# Refining a nanobody against McjB

The target was the microcin J25-processing protein McjB C-terminal domain-containing protein from Actinomycetes.

Target sequence: MVLEPREPVPLRRRPAALLAVGAARLLVLLPPRRIRRALTLARRGAAPATAEEALAARRAVVALSARCAGEGCLQRSMATALLCRMRGVWPDWCTGVRTSPFRAHAWVEVAGLPIGESHSPGYYHRLMVVPGGGPGGRPGTGPGRREPRAAVTAPGAAAVTGPA

Starting nanobody, numbered sequentially: EVQLVESGGGLVQPGGSLTLSCAASGFFDYDTYMAWYRQAPGKKRELVAGINSYGTTHYADSVKGRFTISRDNAKNSVYLQMNSLRAEDTAVYYCAAFVLDLSRKLRPTVYWGQGTLVTVSS

Backbone model:
């Protein structure tokens, strides 16, 4: 294995990666329910990603987008999943929170392992997941777990941060 | 408007049991992470247990094996079953709901209940 610090993206692969980055930039403008719906639709028909496939997509997204290389974890994670989809595969797309301190993050996983992230499995409490297909060795994950989300809506969306 | 209303607090003997309930009213357009926190006098508020909409749970080490969190998505309610209560469990217990704003920065929004007092005393 080689450390790939800022691998240049081959010219043939740049259009797909730029398209995924651009599509993700538009998707981040949507409400969360619509983001989940769009990604769930995009996932249809995809095979499970391997860790290597997900990491390669993530590196391409980071190489071609300063926002995705920096603070744009939502765009980065979605662009990574979309680029994987353009290559026929899908990783688990995840969002989550940490309660101490209050933090939020978005990333991709393969077989429970966060890909290209500094955090360990379980560091964030998973909140929204658009799973890939069931990779070998991960029974009971993926699309077999269904739960309606729109049962509870907050007035005015989640614009209010309340004191304790 | 969003409200979280706790109930079920009270006075209980050591070794006893108590069930806390948290009813959420209003509408959430997102997946939520629901949690119970507690705050004893002179102490910081601490996480006790949490549960996401998929039913995945997390517990503070001090309550594992004694407390069980559950949720009923149809009623928008979260429950904390507290067994084998000890004096150190005495605190005001708060229900919290974490909603994720998926804007560019991913900012969590937290709604808090008013709290319910649990006293464990002989």
């Amino acid at each position: 294995m080689v450390l790939e610090p800022r691998e240049p993206v081959p010219l043939r692969r740049r259009p797909a990666a730029l398209l995924a980055v651009g599509a993700a930039r538009l998707l981040v403008l949507l409400p969360p329910r619509r983001i989940r719906r769009a990604l769930t639709l995009a996932r249809r028909g995809a095979a499970p990603a391997t860790a290597e496939e997900a990491l390669a997509a993530r590196r391409a997204v980071v190489a071609l987008s300063a926002r995705c290389a920096g603070e744009g974890c939502l765009q980065r994670s979605m662009a990574t999943a979309l680029l994987c989809r353009m290559r026929g595969v899908w990783p688990d797309w995840c969002t989550g929170v940490r309660t101490s301190p209050f933090r939020a993050h978005a990333w991709v996983e393969v077989a429970g392992l966060p890909i290209g992230e500094s955090h360990s499995p379980g560091y964030y409490h998973r909140l929204m997941v658009v799973p890939g297909g069931g990779p070998g060795g991960r029974p009971g994950t993926g699309p077999g777990r269904r739960e309606p989300r729109a049962a509870v809506t907050a007035p005015g969306a989640a614009a209010v941060t309340g004191p304790a | 408007e969003v409200q979280l209303v706790e109930s079920g607090g009270g006075l209980v003997q050591p070794g006893g049991s108590l069930t806390l309930s948290c009813a959420a009213s209003g509408f959430f357009d997102y997946d939520t992470y629901m949690a119970w926190y507690r705050q004893a006098p002179g102490k910081k508020r601490e996480l006790v247990a949490g549960i996401n909409s998929y039913g995945t749970t997390h517990y503070a080490d001090s309550v594992k094996g004694r407390f069980t969190i559950s949720r009923d998505n149809a009623k928008n309610s979260v429950y904390l079953q507290m067994n084998s209560l000890r004096a150190e469990d005495t605190a005001v217990y708060y229900c919290a709901a974490f909603v994720l704003d998926l804007s560019r920065k991913l900012r969590p929004t937290v709604y808090w209940g008013q709290g319910t007092l649990v006293t464990v005393s002989s």

All structures and outcomes here came from computer prediction, not from laboratory measurement.

## Trial 1: Y to Q at position 54

In the nanobody's CDR2 loop, Y54 hydrogen-bonded to the target's R36 and V129 backbone. Glutamine was predicted to weaken binding, so the starting design remained the parent sequence. Q54 kept only the backbone bond, suggesting that tyrosine's reach toward R36 mattered.

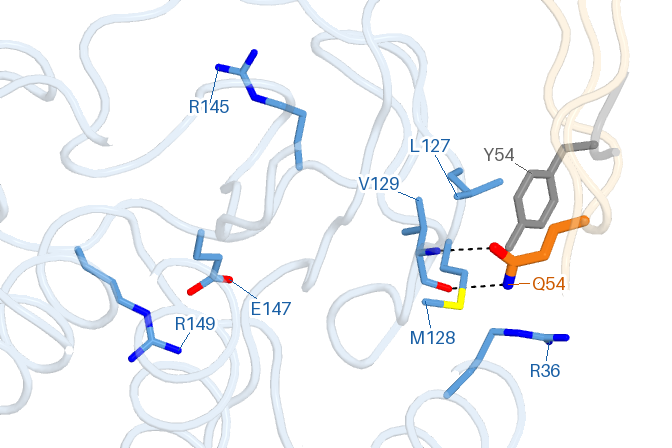
Y (gray) to Q (orange) at position 54, with target residues including R36 and V129 in blue. These views use one predicted model apiece and draw its polar contacts as dashes; the description keeps to bonds found in a majority of the models.

## Trial 2: D to L at position 31

D31, in CDR1, formed a salt bridge with target R36 and lay against L127 and M128. Leucine underperformed in silico. The nanobody shifted, placing L31 against target P32 and M128. Losing a polar partner for the arginine probably outweighed the new packing.

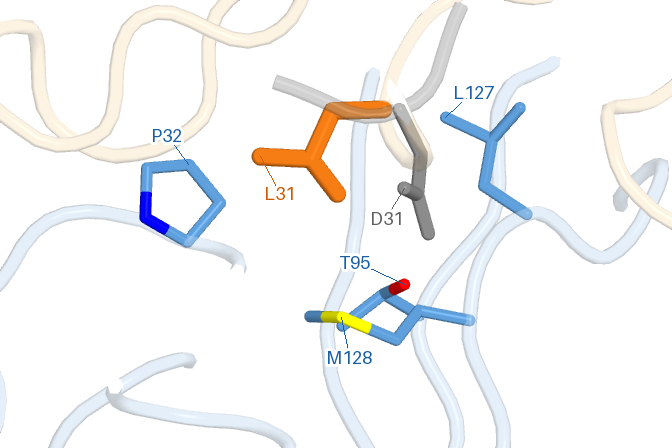
D to L at position 31, with target P32, L127 and M128.

## Trial 3: L to K at position 100

L100, in CDR3, rested on target T95 and L127. With lysine, predicted binding was far weaker. The nanobody could no longer be placed reliably, perhaps because burying a charge in this largely nonpolar patch was costly.

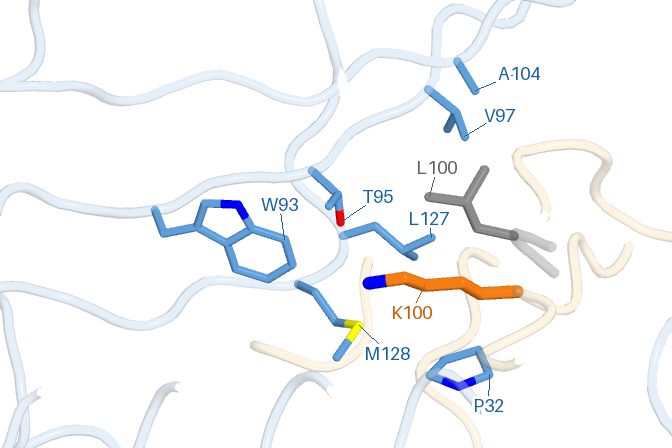
L to K at position 100, overlaid on the parent pose near target T95 and L127.

## Trial 4: F to T at position 28, Y to F at position 54

CDR1's F28 only grazed target A154, while Y54 bonded to target R36 and V129. The pair underperformed in silico. T28 found no lasting partner, and F54 touched V129 but made neither hydrogen bond. The missing hydroxyl was a plausible cause, consistent with trial 1, though neither replacement was tested alone.

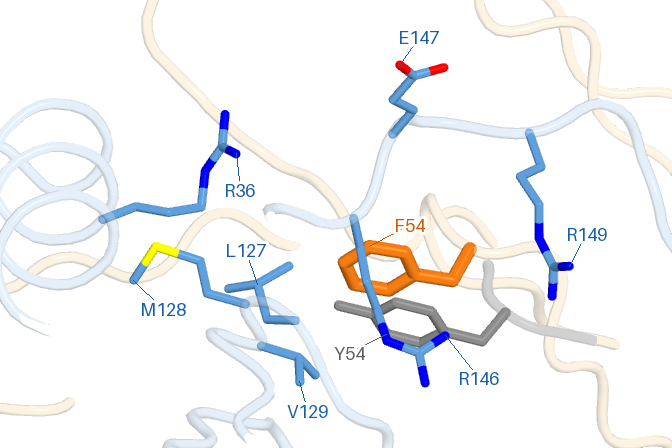
Y to F at position 54, with target R36 and V129.

## Trial 5: H to Y at position 58, V to F at position 110

CDR2's H58 leaned on target H125, and CDR3's V110 on target F102. Together, the replacements were predicted to weaken binding sharply. No dependable pose emerged, so contacts could not explain the loss, although either larger side chain might have crowded its neighbor.

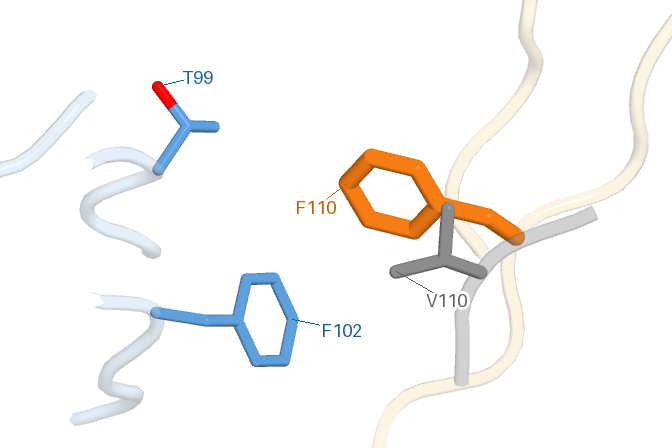
V to F at position 110, with target T99 and F102.

## Trial 6: Y to T at position 33

The ring of CDR1's Y33 spanned target V97, T99 and H125. Threonine fell far behind the parent sequence in silico, leaving the binding mode uncertain. Its short side chain probably could not cover the same surface.

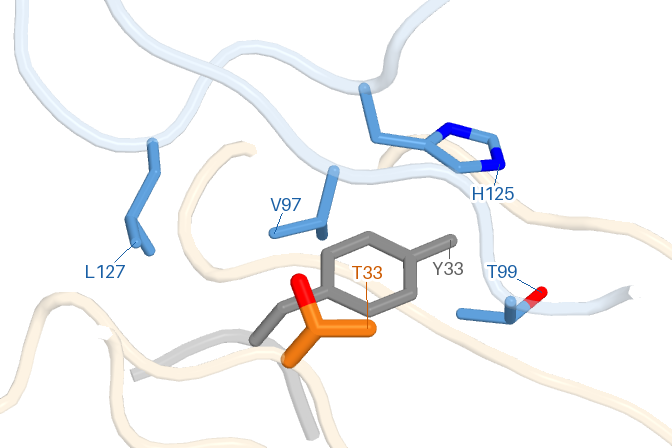
Y to T at position 33, with target V97, T99 and H125.

## Trial 7: F to Y at position 27, Y to T at position 30

In CDR1, F27 had no consistent contact and Y30 touched target P32. Predicted binding was essentially unchanged, and the parent sequence stayed. Y27 gained a hydrogen bond to target R33, while T30 merely brushed R36. A gain and a loss may have canceled out.

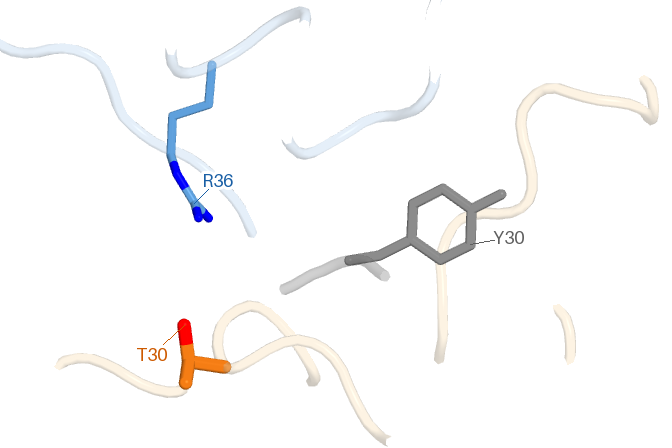
Y to T at position 30, with target R36.

## Trial 8: L to Y at position 100, Y to F at position 111

Within CDR3, L100 sat against target T95 and L127, and Y111 against target V160. This variant underperformed badly in silico and had no trustworthy pose. Tyrosine may have been too bulky at position 100, but the two effects could not be separated.

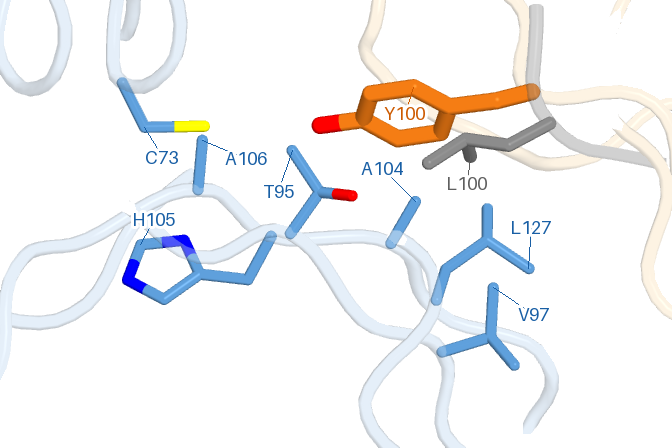
L to Y at position 100, with target T95, A104 and L127.

## Trial 9: F to L at position 98, V to Y at position 99

CDR3's F98 contacted target T99 and F102, while its neighbor V99 met target A158. The pair was predicted to strengthen binding and entered the parent sequence. In a shifted pose, L98 lay against target V97 and F102, and Y99 just skimmed L127. A smaller residue at position 98 may have seated the loop better, though either replacement could have contributed.

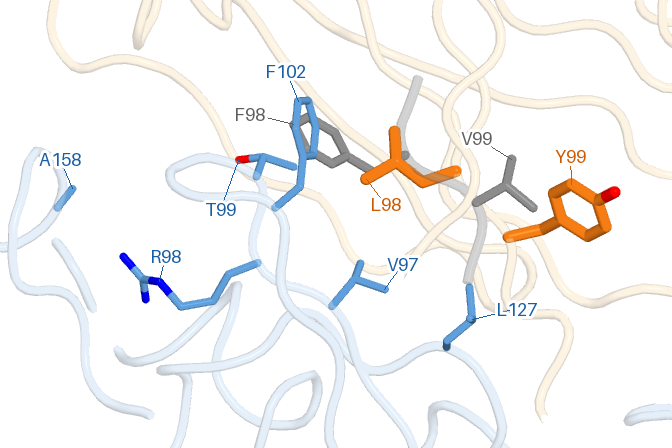
F to L at position 98 and V to Y at position 99, with target V97, F102 and L127.

## Trial 10: P to K at position 108

P108, in CDR3, now touched target F102 and R103. Lysine caused a large drop in predicted binding. No reliable complex was found, but a positive charge beside an aromatic ring and an arginine was probably a poor match.

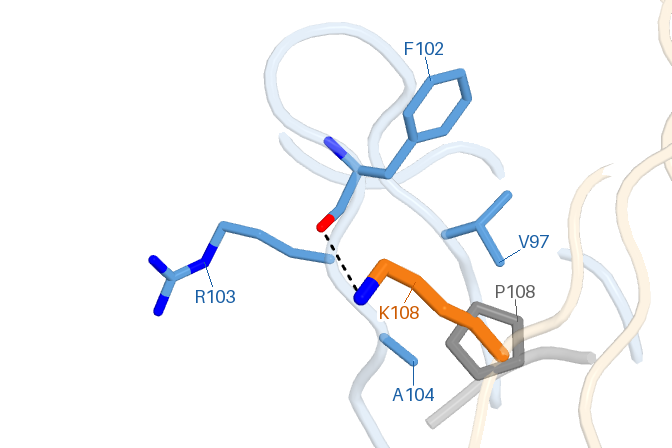
P to K at position 108, with target F102 and R103.

## Trial 11: D to Y at position 31

Nanobody D31 still paired with target R36 and touched M128. Tyrosine performed about equally in silico and was not adopted. Y31 hydrogen-bonded to R36 and packed against both target residues. Unlike leucine, it kept a polar link to the arginine, which may have compensated for the lost salt bridge.

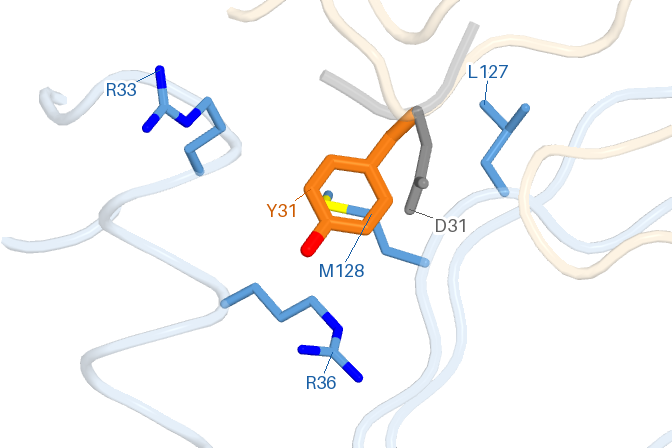
D to Y at position 31, with target R36 and M128.

## Trial 12: P to L at position 108

The nanobody's P108 lay against target F102 and R103. Leucine outperformed it in silico and was carried forward. L108 kept both contacts and added target V97 and V160. As the pose adjusted, nanobody R104 also gained a backbone hydrogen bond with target V28. Given the lysine result, added nonpolar surface seemed a likelier explanation than simply removing proline.

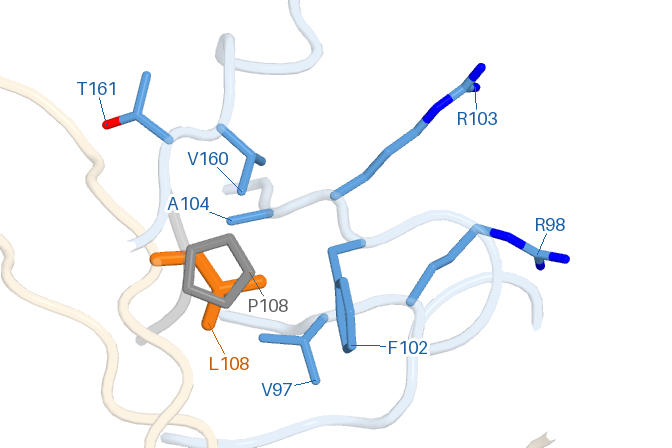
P to L at position 108, with target V97, F102, R103 and V160.

## Trial 13: L to I at position 98, L to Y at position 102

In CDR3, L98 touched target V97 and F102, while L102 nestled among target P32, I35, L74 and M128. Predicted binding strengthened, and both replacements joined the parent sequence. Each kept its partners, and Y102 added packing and a hydrogen bond with target T95. Tyrosine appeared to suit a greasy site with one polar group, although its effect was not isolated from that of I98.

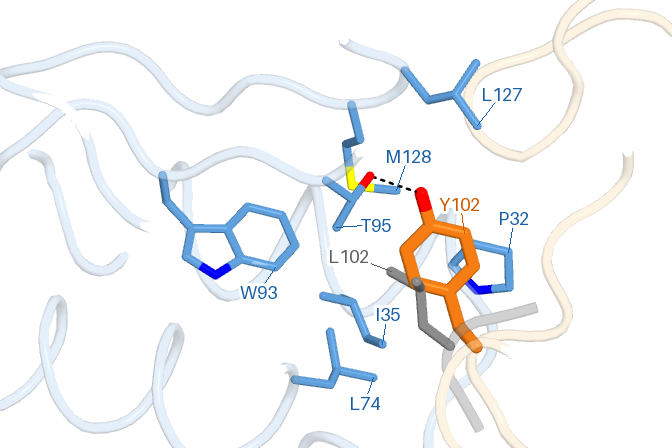
L to Y at position 102, with target P32, I35, L74, T95 and M128.

## Trial 14: D to P at position 31, Y to E at position 33

By now, CDR1's D31 rested on target P32, and Y33 covered target V97, T99, H125 and L127. The double replacement was predicted to weaken binding greatly. P31 hardly reached target L127, and E33 held only H125, with a hydrogen bond. Losing the ring probably hurt, as in trial 6, and proline may also have strained the loop.

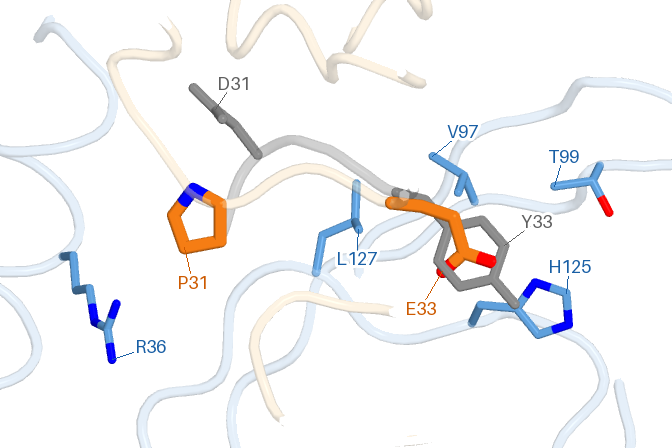
D to P at position 31 and Y to E at position 33, with target V97, H125 and L127.

## Trial 15: L to W at position 100

Nanobody L100 sat among target V97, A104 and L127. Tryptophan underperformed by a wide margin in silico. W100 reached target T95, A104, H105, A106 and L127, but the pose moved, and nanobody Y30, Y33 and L106 each lost packing. The large ring apparently made room for itself at their expense.

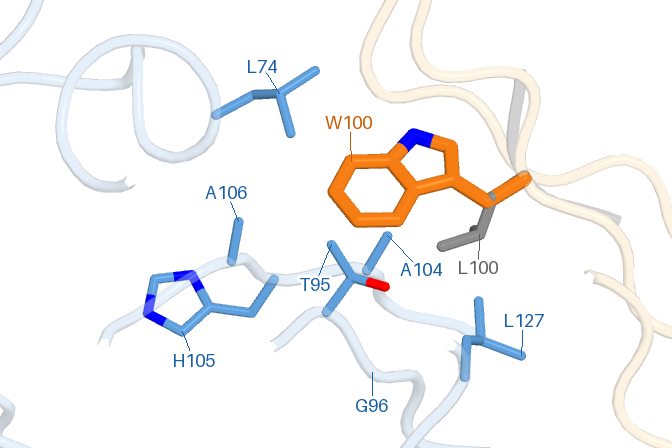
L to W at position 100, with target T95, A104, H105 and L127.

## Trial 16: Y to S at position 30

CDR1's Y30 lay against target R36 and M128. Serine was predicted to weaken binding and was not kept. S30 made no persistent contact, probably because it was too short to reach that surface.

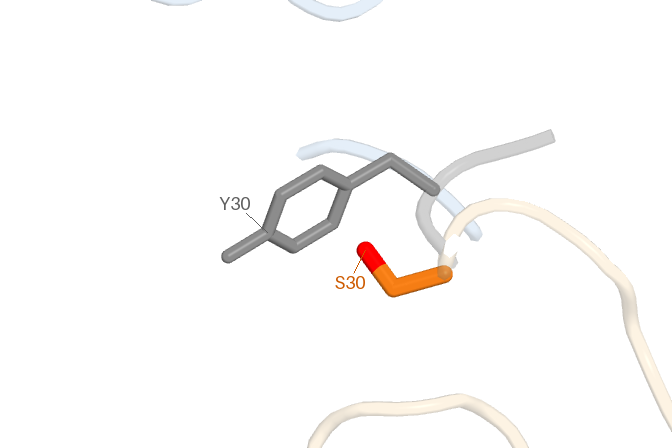
Y to S at position 30, with the parent nanobody overlaid on the new pose.

## What this target wants from a binder

The best design came from trial 13 and far outperformed the start in silico, with a confidently predicted interface. It carried F to I at position 98, V to Y at position 99, L to Y at position 102 and P to L at position 108, all in CDR3.

Final sequence: EVQLVESGGGLVQPGGSLTLSCAASGFFDYDTYMAWYRQAPGKKRELVAGINSYGTTHYADSVKGRFTISRDNAKNSVYLQMNSLRAEDTAVYYCAAIYLDYSRKLRLTVYWGQGTLVTVSS

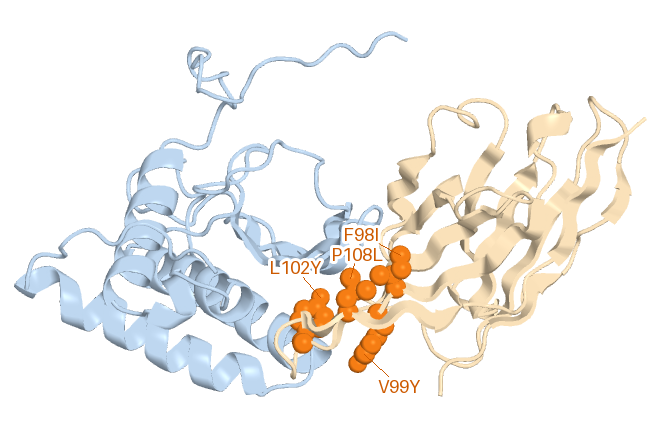
The final complex, with the target in pale blue, the nanobody in pale orange and the changed side chains as orange spheres.

The predictions favored medium-sized aliphatic side chains at nanobody positions 98, 100 and 108, covering the target's nonpolar surface around V97, F102 and L127. Tyrosine at position 102, introduced alongside I98, fitted the site near target P32 and M128 while bonding to T95.

Outside CDR3, they favored keeping tyrosine at positions 30 and 33 for packing, and at position 54, where it bonded to the target's V129 backbone. Position 31 accepted aspartate or tyrosine, both able to bond with target R36, although that link was absent from the final model.

The predictions argued against lysine at position 100 or 108, a bulky ring at 100, leucine at 31 and any loss of the ring at 33. Enlarging positions 58 and 110 together was also strongly disfavored.